Engineer: The target is a bacterial DUF493 domain-containing protein: MSDDLLLRLKEKLDEHHSFPCPYTFKFIVPLAKFAEMVELLKGFKFTTRESRTGKYISFTAELHMESSERVISIYRAAASIEGLIAL

The starting binder is a nanobody, numbered sequentially along its chain: EVQLVESGGGLVQPGGSLRLSCAASGFDFSNSWMSWVRQAPGKGLEWVATIEGRYDTTDYVDSVKGRFTISRDNAKKSLYLQMNSLRAEDTAVYYCARGYNYRRPIAYRGQGTLVTVSS

Here is the predicted structure of the unmutated complex.
């Protein structure tokens, strides 16, 4: 996930939202990365759904975000998890 | 069940244009990150472009910047790739994919559509 894309996303977030506001993240990770994803979302409410084959877990988290910078920081941290797909 | 069906590929001369389409079903298309990836003959999969799910923020691999445009129509649940100024090295099978995984393309992709750029 490029820094240029994230900077342009941050600009759109600042244009269209008054923070703090709710923001919904959806991620899919390999089962082996479940604990890493849980740690990334530590302290936030989320739901999970296991794939039909059991190889992947989807995470849905609606977070109360204090700023666009916080939204971007979560995307940047998520990108470090091998095999993660942002939805 | 996630389904993605690509179309619009064909034979085109260098410098020409094509528009690829992808019909999507089985998921919340309007809020999903969507990508195009391609596979040239004898090569691995290469990420081409992504459109972000909330504000349609886009990103492209350097080799196609300024020539390709990713877009979508949420009402039609369709993803598009407008390809202009095509070059021989753009010859590949092009796949529509759900999500953005910049390191590895992607568990959710269609069957692909072949683009051949040749004199």
């Amino acid at each position: 996930m490029s820094d240029d894309l994230l900077l342009r996303l941050k600009e759109k977030l600042d244009e269209h939202h008054s923070f703090p506001c709710p923001y919904t993240f959806k991620f899919i990770v390999p089962l082996a990365k479940f604990a890493e994803m849980v740690e990334l979302l530590k302290g936030f409410k989320f739901t999970t759904r296991e794939s039909r084959t059991g190889k992947y877990i989807s995470f849905t988290a609606e977070l109360h975000m204090e700023s666009s910078e916080r939204v971007i920081s979560i995307y940047r941290a998520a990108a470090s998890i091998e095999g993660l797909i942002a939805l | 069940e996630v389904q993605l069906v690509e179309s619009g590929g064909g034979l085109v001369q260098p410098g020409g244009s094509l528009r690829l389409s992808c019909a999507a079903s089985g998921f919340d298309f309007s809020n999903s990150w969507m990508s195009w990836v391609r596979q040239a003959p004898g090569k691995g999969l290469e990420w081409v472009a992504t459109i972000e799910g909330r504000y349609d923020t886009t990103d492209y691999v350097d080799s196609v910047k300024g020539r390709f445009t990713i877009s979508r129509d949420n009402a039609k649940k369709s993803l598009y790739l407008q390809m202009n100024s095509l070059r021989a090295e753009d010859t590949a099978v092009y796949y529509c994919a759900r999500g953005y995984n910049y390191r590895r393309p992607i568990a959710y992709r269609g069957q692909g559509t072949l683009v051949t750029v040749s004199s």

How does it sit?

Analyst: The structures and binding effects here all come from computation, not measurement. In the binder's CDR1, Trp33 rests against target Met1, Leu5, Tyr75, Ala86 and Leu87. CDR2 lies along the target helix carrying Leu5, Arg8 and Leu9. In CDR3, Tyr100 makes a backbone hydrogen bond with target Ala86.

Engineer: What does Y108W do in the binder's CDR3?

Analyst: Tyr108 has no stable contact, and the variant comes out level in the prediction. Tryptophan reaches target Ile28, while binder Tyr102 leaves target Met1. The starting design remains the current lead.

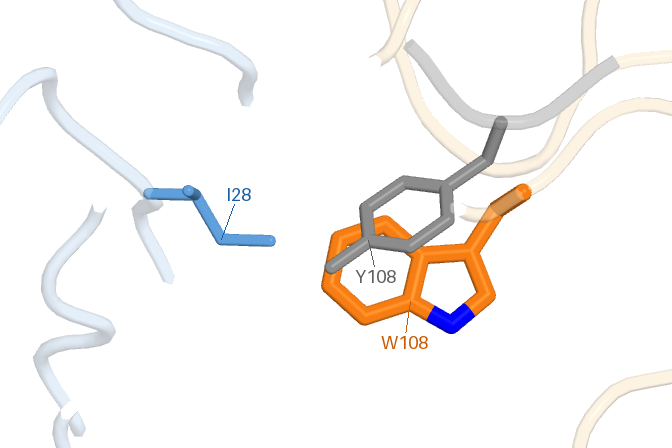
Y108W beside target Ile28, with the old side chain gray, the new one orange and the target blue. These views use one predicted model apiece and draw its polar contacts as dashes; the discussion ignores those that don't recur across predictions.

Engineer: And T57D+D59Q in CDR2?

Analyst: Thr57 touches target Leu5 and Arg8; Asp59 hydrogen-bonds to target Ser2, touches Leu5 and sits near the like-charged Asp4. The pair comes out behind. No reliable pose emerges, so contacts cannot explain why.

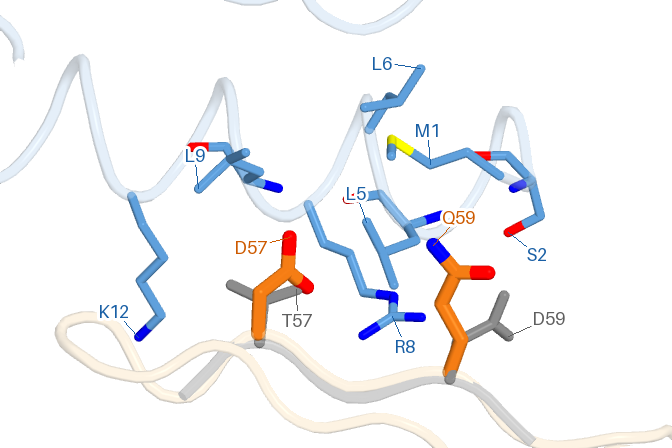
T57D+D59Q overlaid on the earlier pose, near target Ser2, Leu5 and Arg8.

Engineer: What about R54S+Y55N+R103I+R104D?

Analyst: Arg54 and Tyr55 both hydrogen-bond to target His17, with Tyr55 lying along the helix, while Arg103 and Arg104 graze the target's Glu82 loop. The prediction puts this far behind, with no dependable pose. Losing the aromatic ring may contribute, but no mutation is isolated.

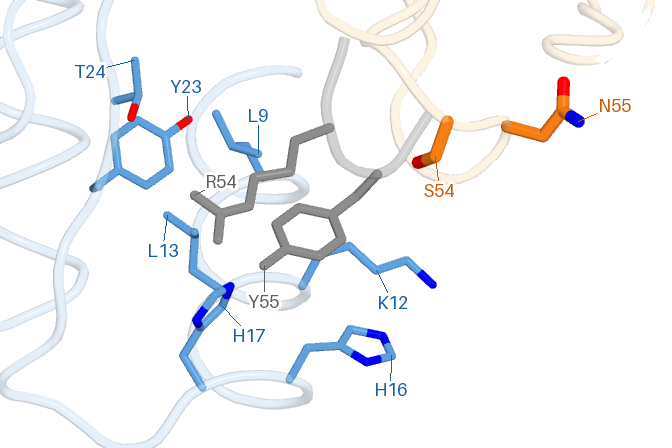
Y55N and R54S overlaid on the earlier pose, near target Leu13, His17 and Tyr23.

Engineer: How does Y102F fare?

Analyst: Tyr102 touches only target Met1. This variant comes out ahead and becomes the current lead. Phenylalanine settles among target Ser2, Leu6, Tyr75, Ala79, Leu84 and Ala86, probably because a ring without a hydroxyl is easier to bury in that largely nonpolar patch. Binder Asp59 also gains a salt bridge to target Arg8.

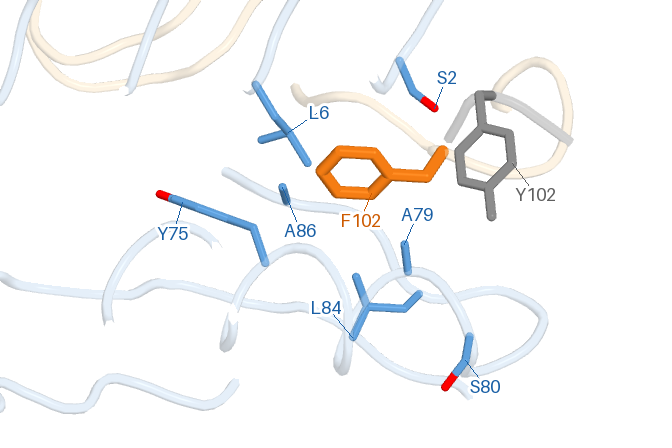
Y102F among target Leu6, Tyr75, Ala79 and Leu84.

Engineer: What happens with T58R?

Analyst: Thr58 hydrogen-bonds to target Arg8 through its backbone. The prediction is essentially unchanged, and the mutation is not kept. Arginine makes the same bond, which needs no particular side chain.

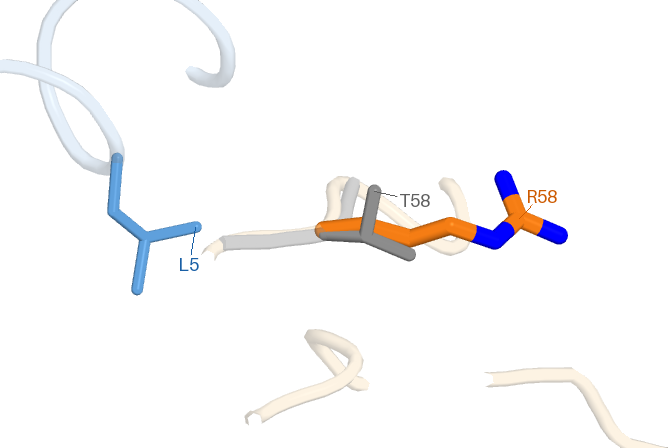
T58R near target Leu5.

Engineer: And T58R+Y100L+N101R+R103W?

Analyst: Thr58 and Tyr100 make their backbone bonds, and Tyr100 also touches target Ser2 and Leu5. Asn101 skims the target, and Arg103 bonds to the backbone of target Ser80. This set falls far behind. The bonds from positions 58 and 100 survive, but the Ser80 bond goes, binder Phe102 leaves target Tyr75, and binder Arg104 loses a salt bridge to target Glu82. That suggests a poorer CDR3 fit overall.

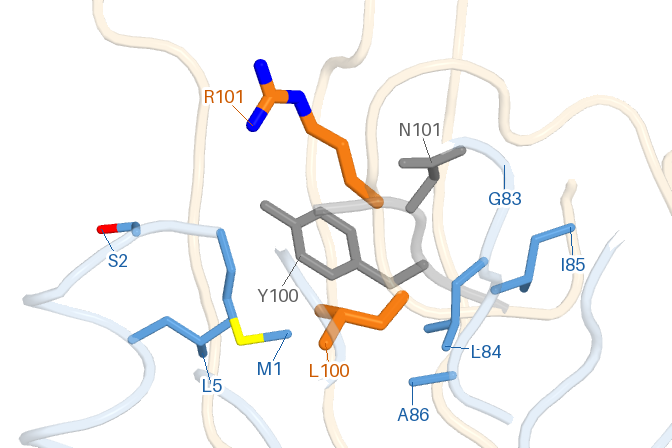
Y100L and N101R near target Met1, Leu84 and Ala86.

Engineer: What does E52M do?

Analyst: Glu52 rests against target Leu9. The variant comes out behind in the prediction. Methionine touches both target Leu5 and Leu9, while binder Thr57 loses Leu5, an exchange that does not clearly explain the drop.

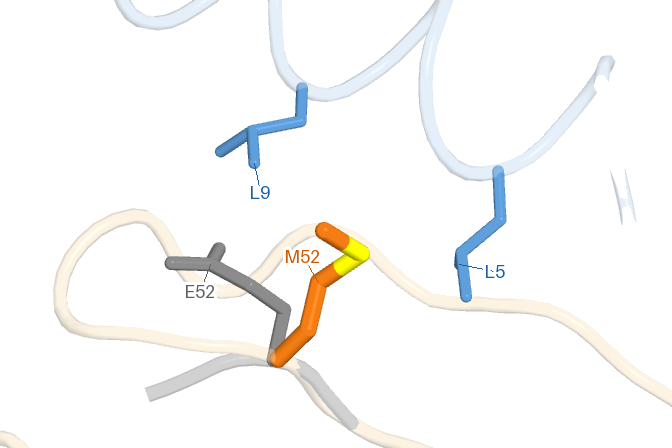
E52M beside target Leu5 and Leu9.

Engineer: How about D28N+Y55G?

Analyst: Asp28, in CDR1, has no lasting contact, whereas Tyr55 covers target Leu9, Lys12, Leu13, His16 and His17. The pair lands far behind. Asn28 makes no stable contact either, Gly55 only grazes target Lys12, and the pose shifts. Losing the tyrosine's packing and hydrogen bond is the likelier cause.

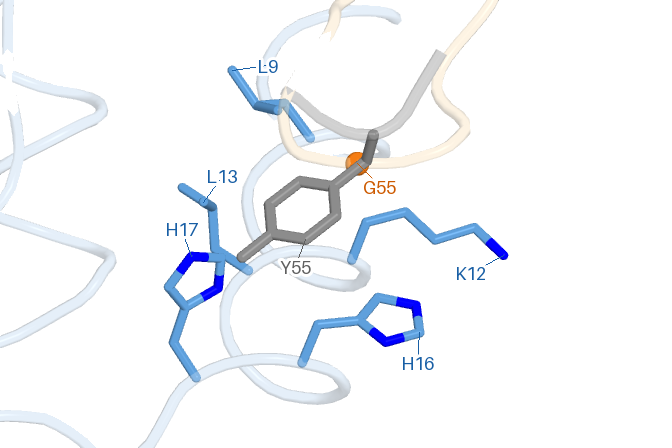
Y55G facing target Leu9, Lys12, Leu13, His16 and His17.

Engineer: And E52M+D59E?

Analyst: Glu52 touches target Leu9; Asp59 touches target Leu5 and pairs with Arg8. The variant ties with the current lead, which stays. Met52 again adds target Leu5, and Glu59 keeps the aspartate's contacts, though near target Asp4. Since E52M alone trails, the longer acid appears to compensate.

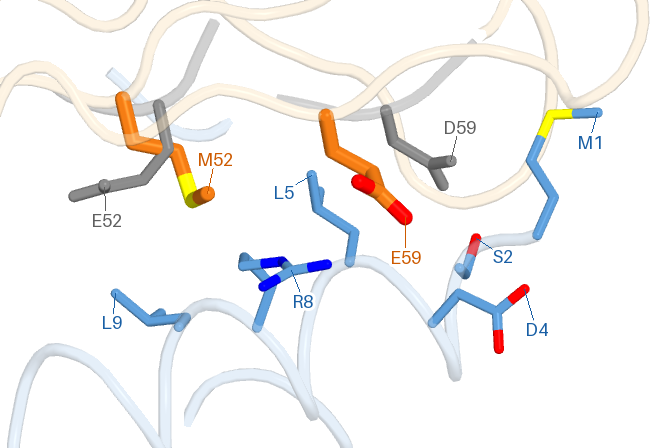
E52M+D59E near target Asp4, Leu5, Arg8 and Leu9.

Engineer: What about E52L?

Analyst: This replaces the same glutamate beside target Leu9, and it comes out level and is not kept. Leucine holds that contact, suggesting the charge is dispensable.

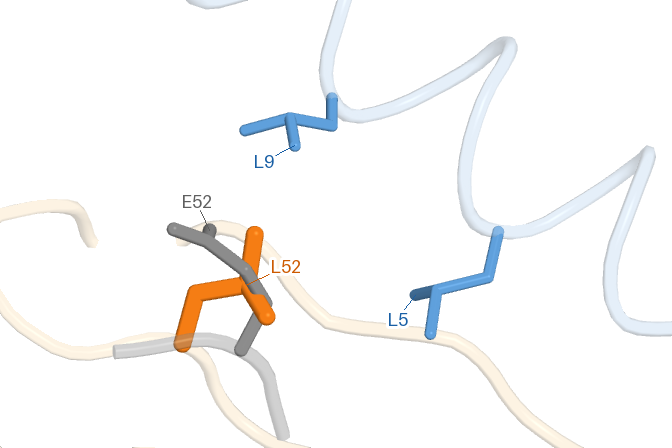
E52L beside target Leu5 and Leu9.

Engineer: How does R104L fare?

Analyst: Arg104 forms the salt bridge with target Glu82. The prediction places the variant behind. Leucine finds no steady partner, binder Phe102 loses target Tyr75, and binder Arg103 loses target Ser80. The bridge may support this particular arrangement of CDR3.

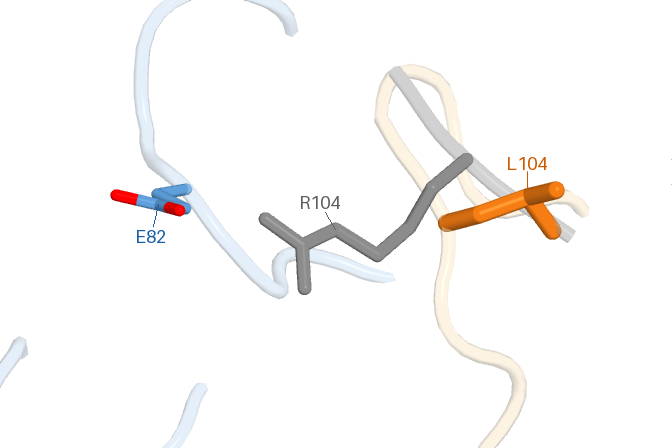
R104L near target Glu82.

Engineer: And T57L+G99P+Y100I+R104F?

Analyst: Thr57 touches target Leu5 and Arg8, Gly99 skims the target's C-terminal residues, Tyr100 bonds to target Ala86, and Arg104 pairs with target Glu82. The combination comes out behind. The binder adopts a different pose, with Leu57 against target Ile28 and Ser51 and the other new residues lacking stable contacts. No single mutation can be blamed.

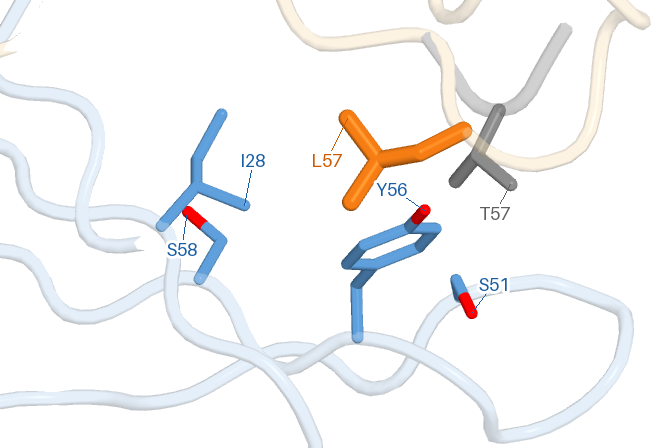
T57L near target Ile28 and Ser51, with the old binder overlaid on the new pose.

Engineer: What about T57V+D59E+F102Y+R104G?

Analyst: Thr57 and Asp59 both engage target Leu5 and Arg8, Phe102 occupies the nonpolar patch, and Arg104 pairs with target Glu82. This comes out ahead, and all four mutations enter the current lead. Val57 adds target Leu9, and Glu59 trades the salt bridge for hydrogen bonds to target Ser2. Tyr102 only grazes target Met1, and Gly104 has no stable contact. A better CDR2 fit may outweigh the CDR3 losses, though the contributions cannot be separated.

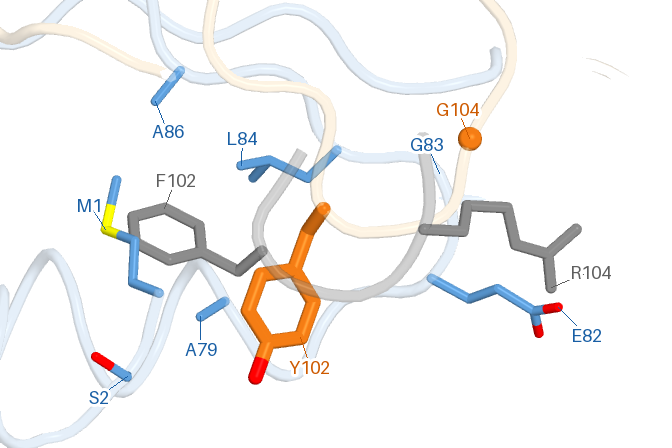
F102Y and R104G near target Met1, Glu82 and Leu84.

Engineer: What does G99I do?

Analyst: Gly99 lightly brushes target Ile85, Ala86 and Leu87. The variant drops far behind in the prediction. Isoleucine reaches target Met1, the pose shifts, and binder Trp33 loses target Met1, Tyr75 and Ala86. There is probably little room for a side chain here.

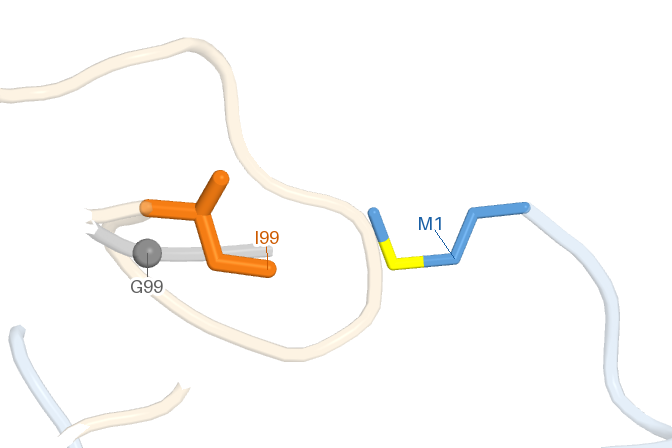
G99I near target Met1, with the old binder overlaid on the new pose.

Engineer: And E52D+R54L+V57E+P105V?

Analyst: Glu52 touches target Leu9, Arg54 grazes target Tyr23, Val57 lies against target Leu5, Arg8 and Leu9, and Pro105 meets target Tyr56. This comes out far behind. In a shifted pose, Glu57 forms a salt bridge with target Arg8 but loses both leucines, and the other new residues make only glancing contact. Lost nonpolar packing is a plausible cause.

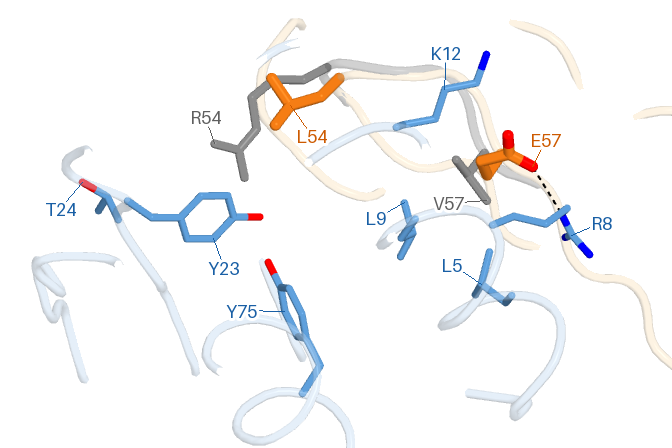
V57E and R54L near target Leu5, Arg8, Leu9 and Tyr23.

Engineer: How about G99P?

Analyst: This replaces the glycine skimming the target's C-terminus, and the prediction leaves it far behind. Proline makes no stable contact, the pose shifts, and binder Trp33 loses the same partners as with isoleucine. Glycine's small size or backbone freedom seems to matter.

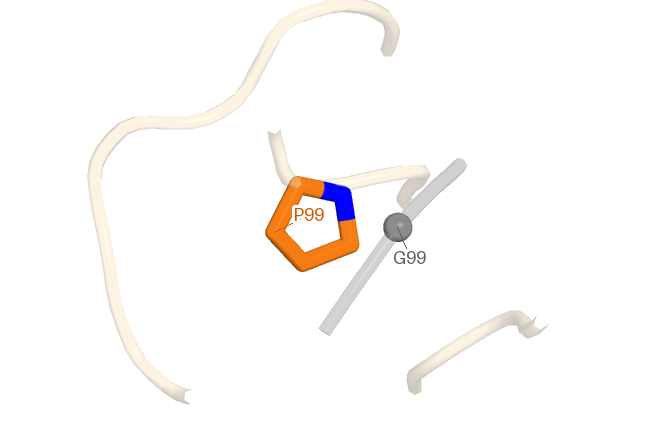
G99P, with the old binder overlaid on the new pose.

Engineer: And E52M+P105E?

Analyst: Glu52 touches target Leu9, and Pro105 touches target Tyr56. The pair comes out ahead and becomes the current lead. Met52 only brushes target Leu9, Tyr23 and Tyr75, and Glu105 skims target Gly83 and Ile85. Elsewhere, binder Tyr55 gains target Leu9, binder Val57 gains target Lys12, and binder Asn101 bonds to the backbone of target Leu84. The benefit may therefore be indirect, and neither mutation is isolated in this background.

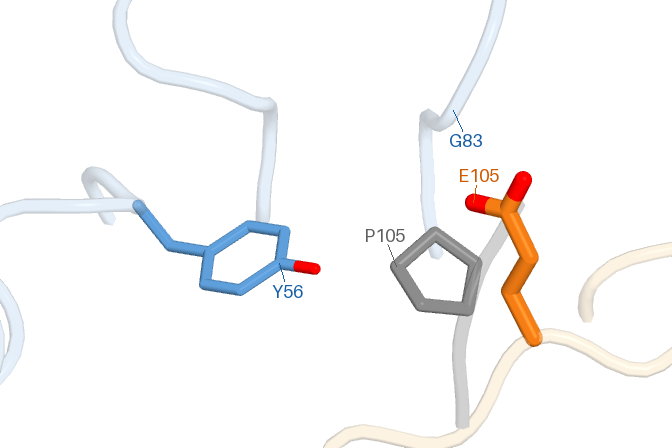
P105E near target Tyr56 and Gly83.

Engineer: Which design is best overall?

Analyst: That one, carrying E52M+T57V+D59E+R104G+P105E, with Tyr102 restored. It comes out far ahead of the start in the prediction, with a confidently modelled interface: EVQLVESGGGLVQPGGSLRLSCAASGFDFSNSWMSWVRQAPGKGLEWVATIMGRYDVTEYVDSVKGRFTISRDNAKKSLYLQMNSLRAEDTAVYYCARGYNYRGEIAYRGQGTLVTVSS

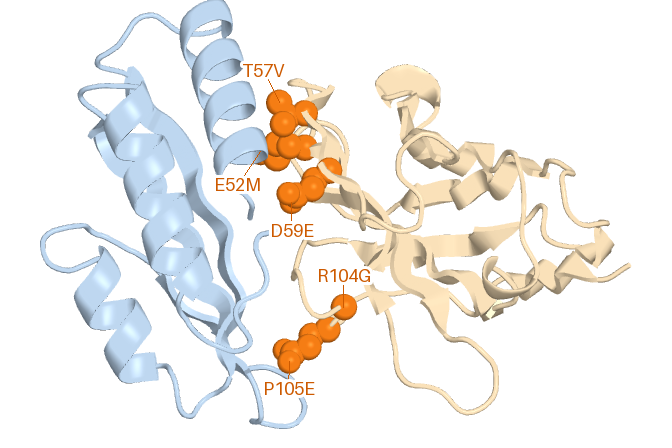
The final complex, with the target pale blue, the binder pale orange and side chains that differ from the start as orange spheres.

Engineer: So what does this target want from a binder?

Analyst: The predictions favor aromatic anchors: binder Trp33 between the target's N-terminal leucines and its C-terminus, and binder Tyr55 along the helix, joining binder Arg54 in hydrogen bonding to target His17. They favor a small nonpolar Val57 against target Leu5 and Leu9 together with Glu59 reaching target Ser2, although those arrived as part of a set. Hydrogen bonds involving backbone tie binder Thr58, Tyr100 and Asn101 to target Arg8, Ala86 and Leu84, respectively.

They also favor keeping binder Gly99, and disfavor variants that strip the ring from position 55 or put an acid at 57, despite nearby target Arg8. Binder positions 52, 102 and 104 appear to depend on the accompanying mutations, so they are best judged in combination.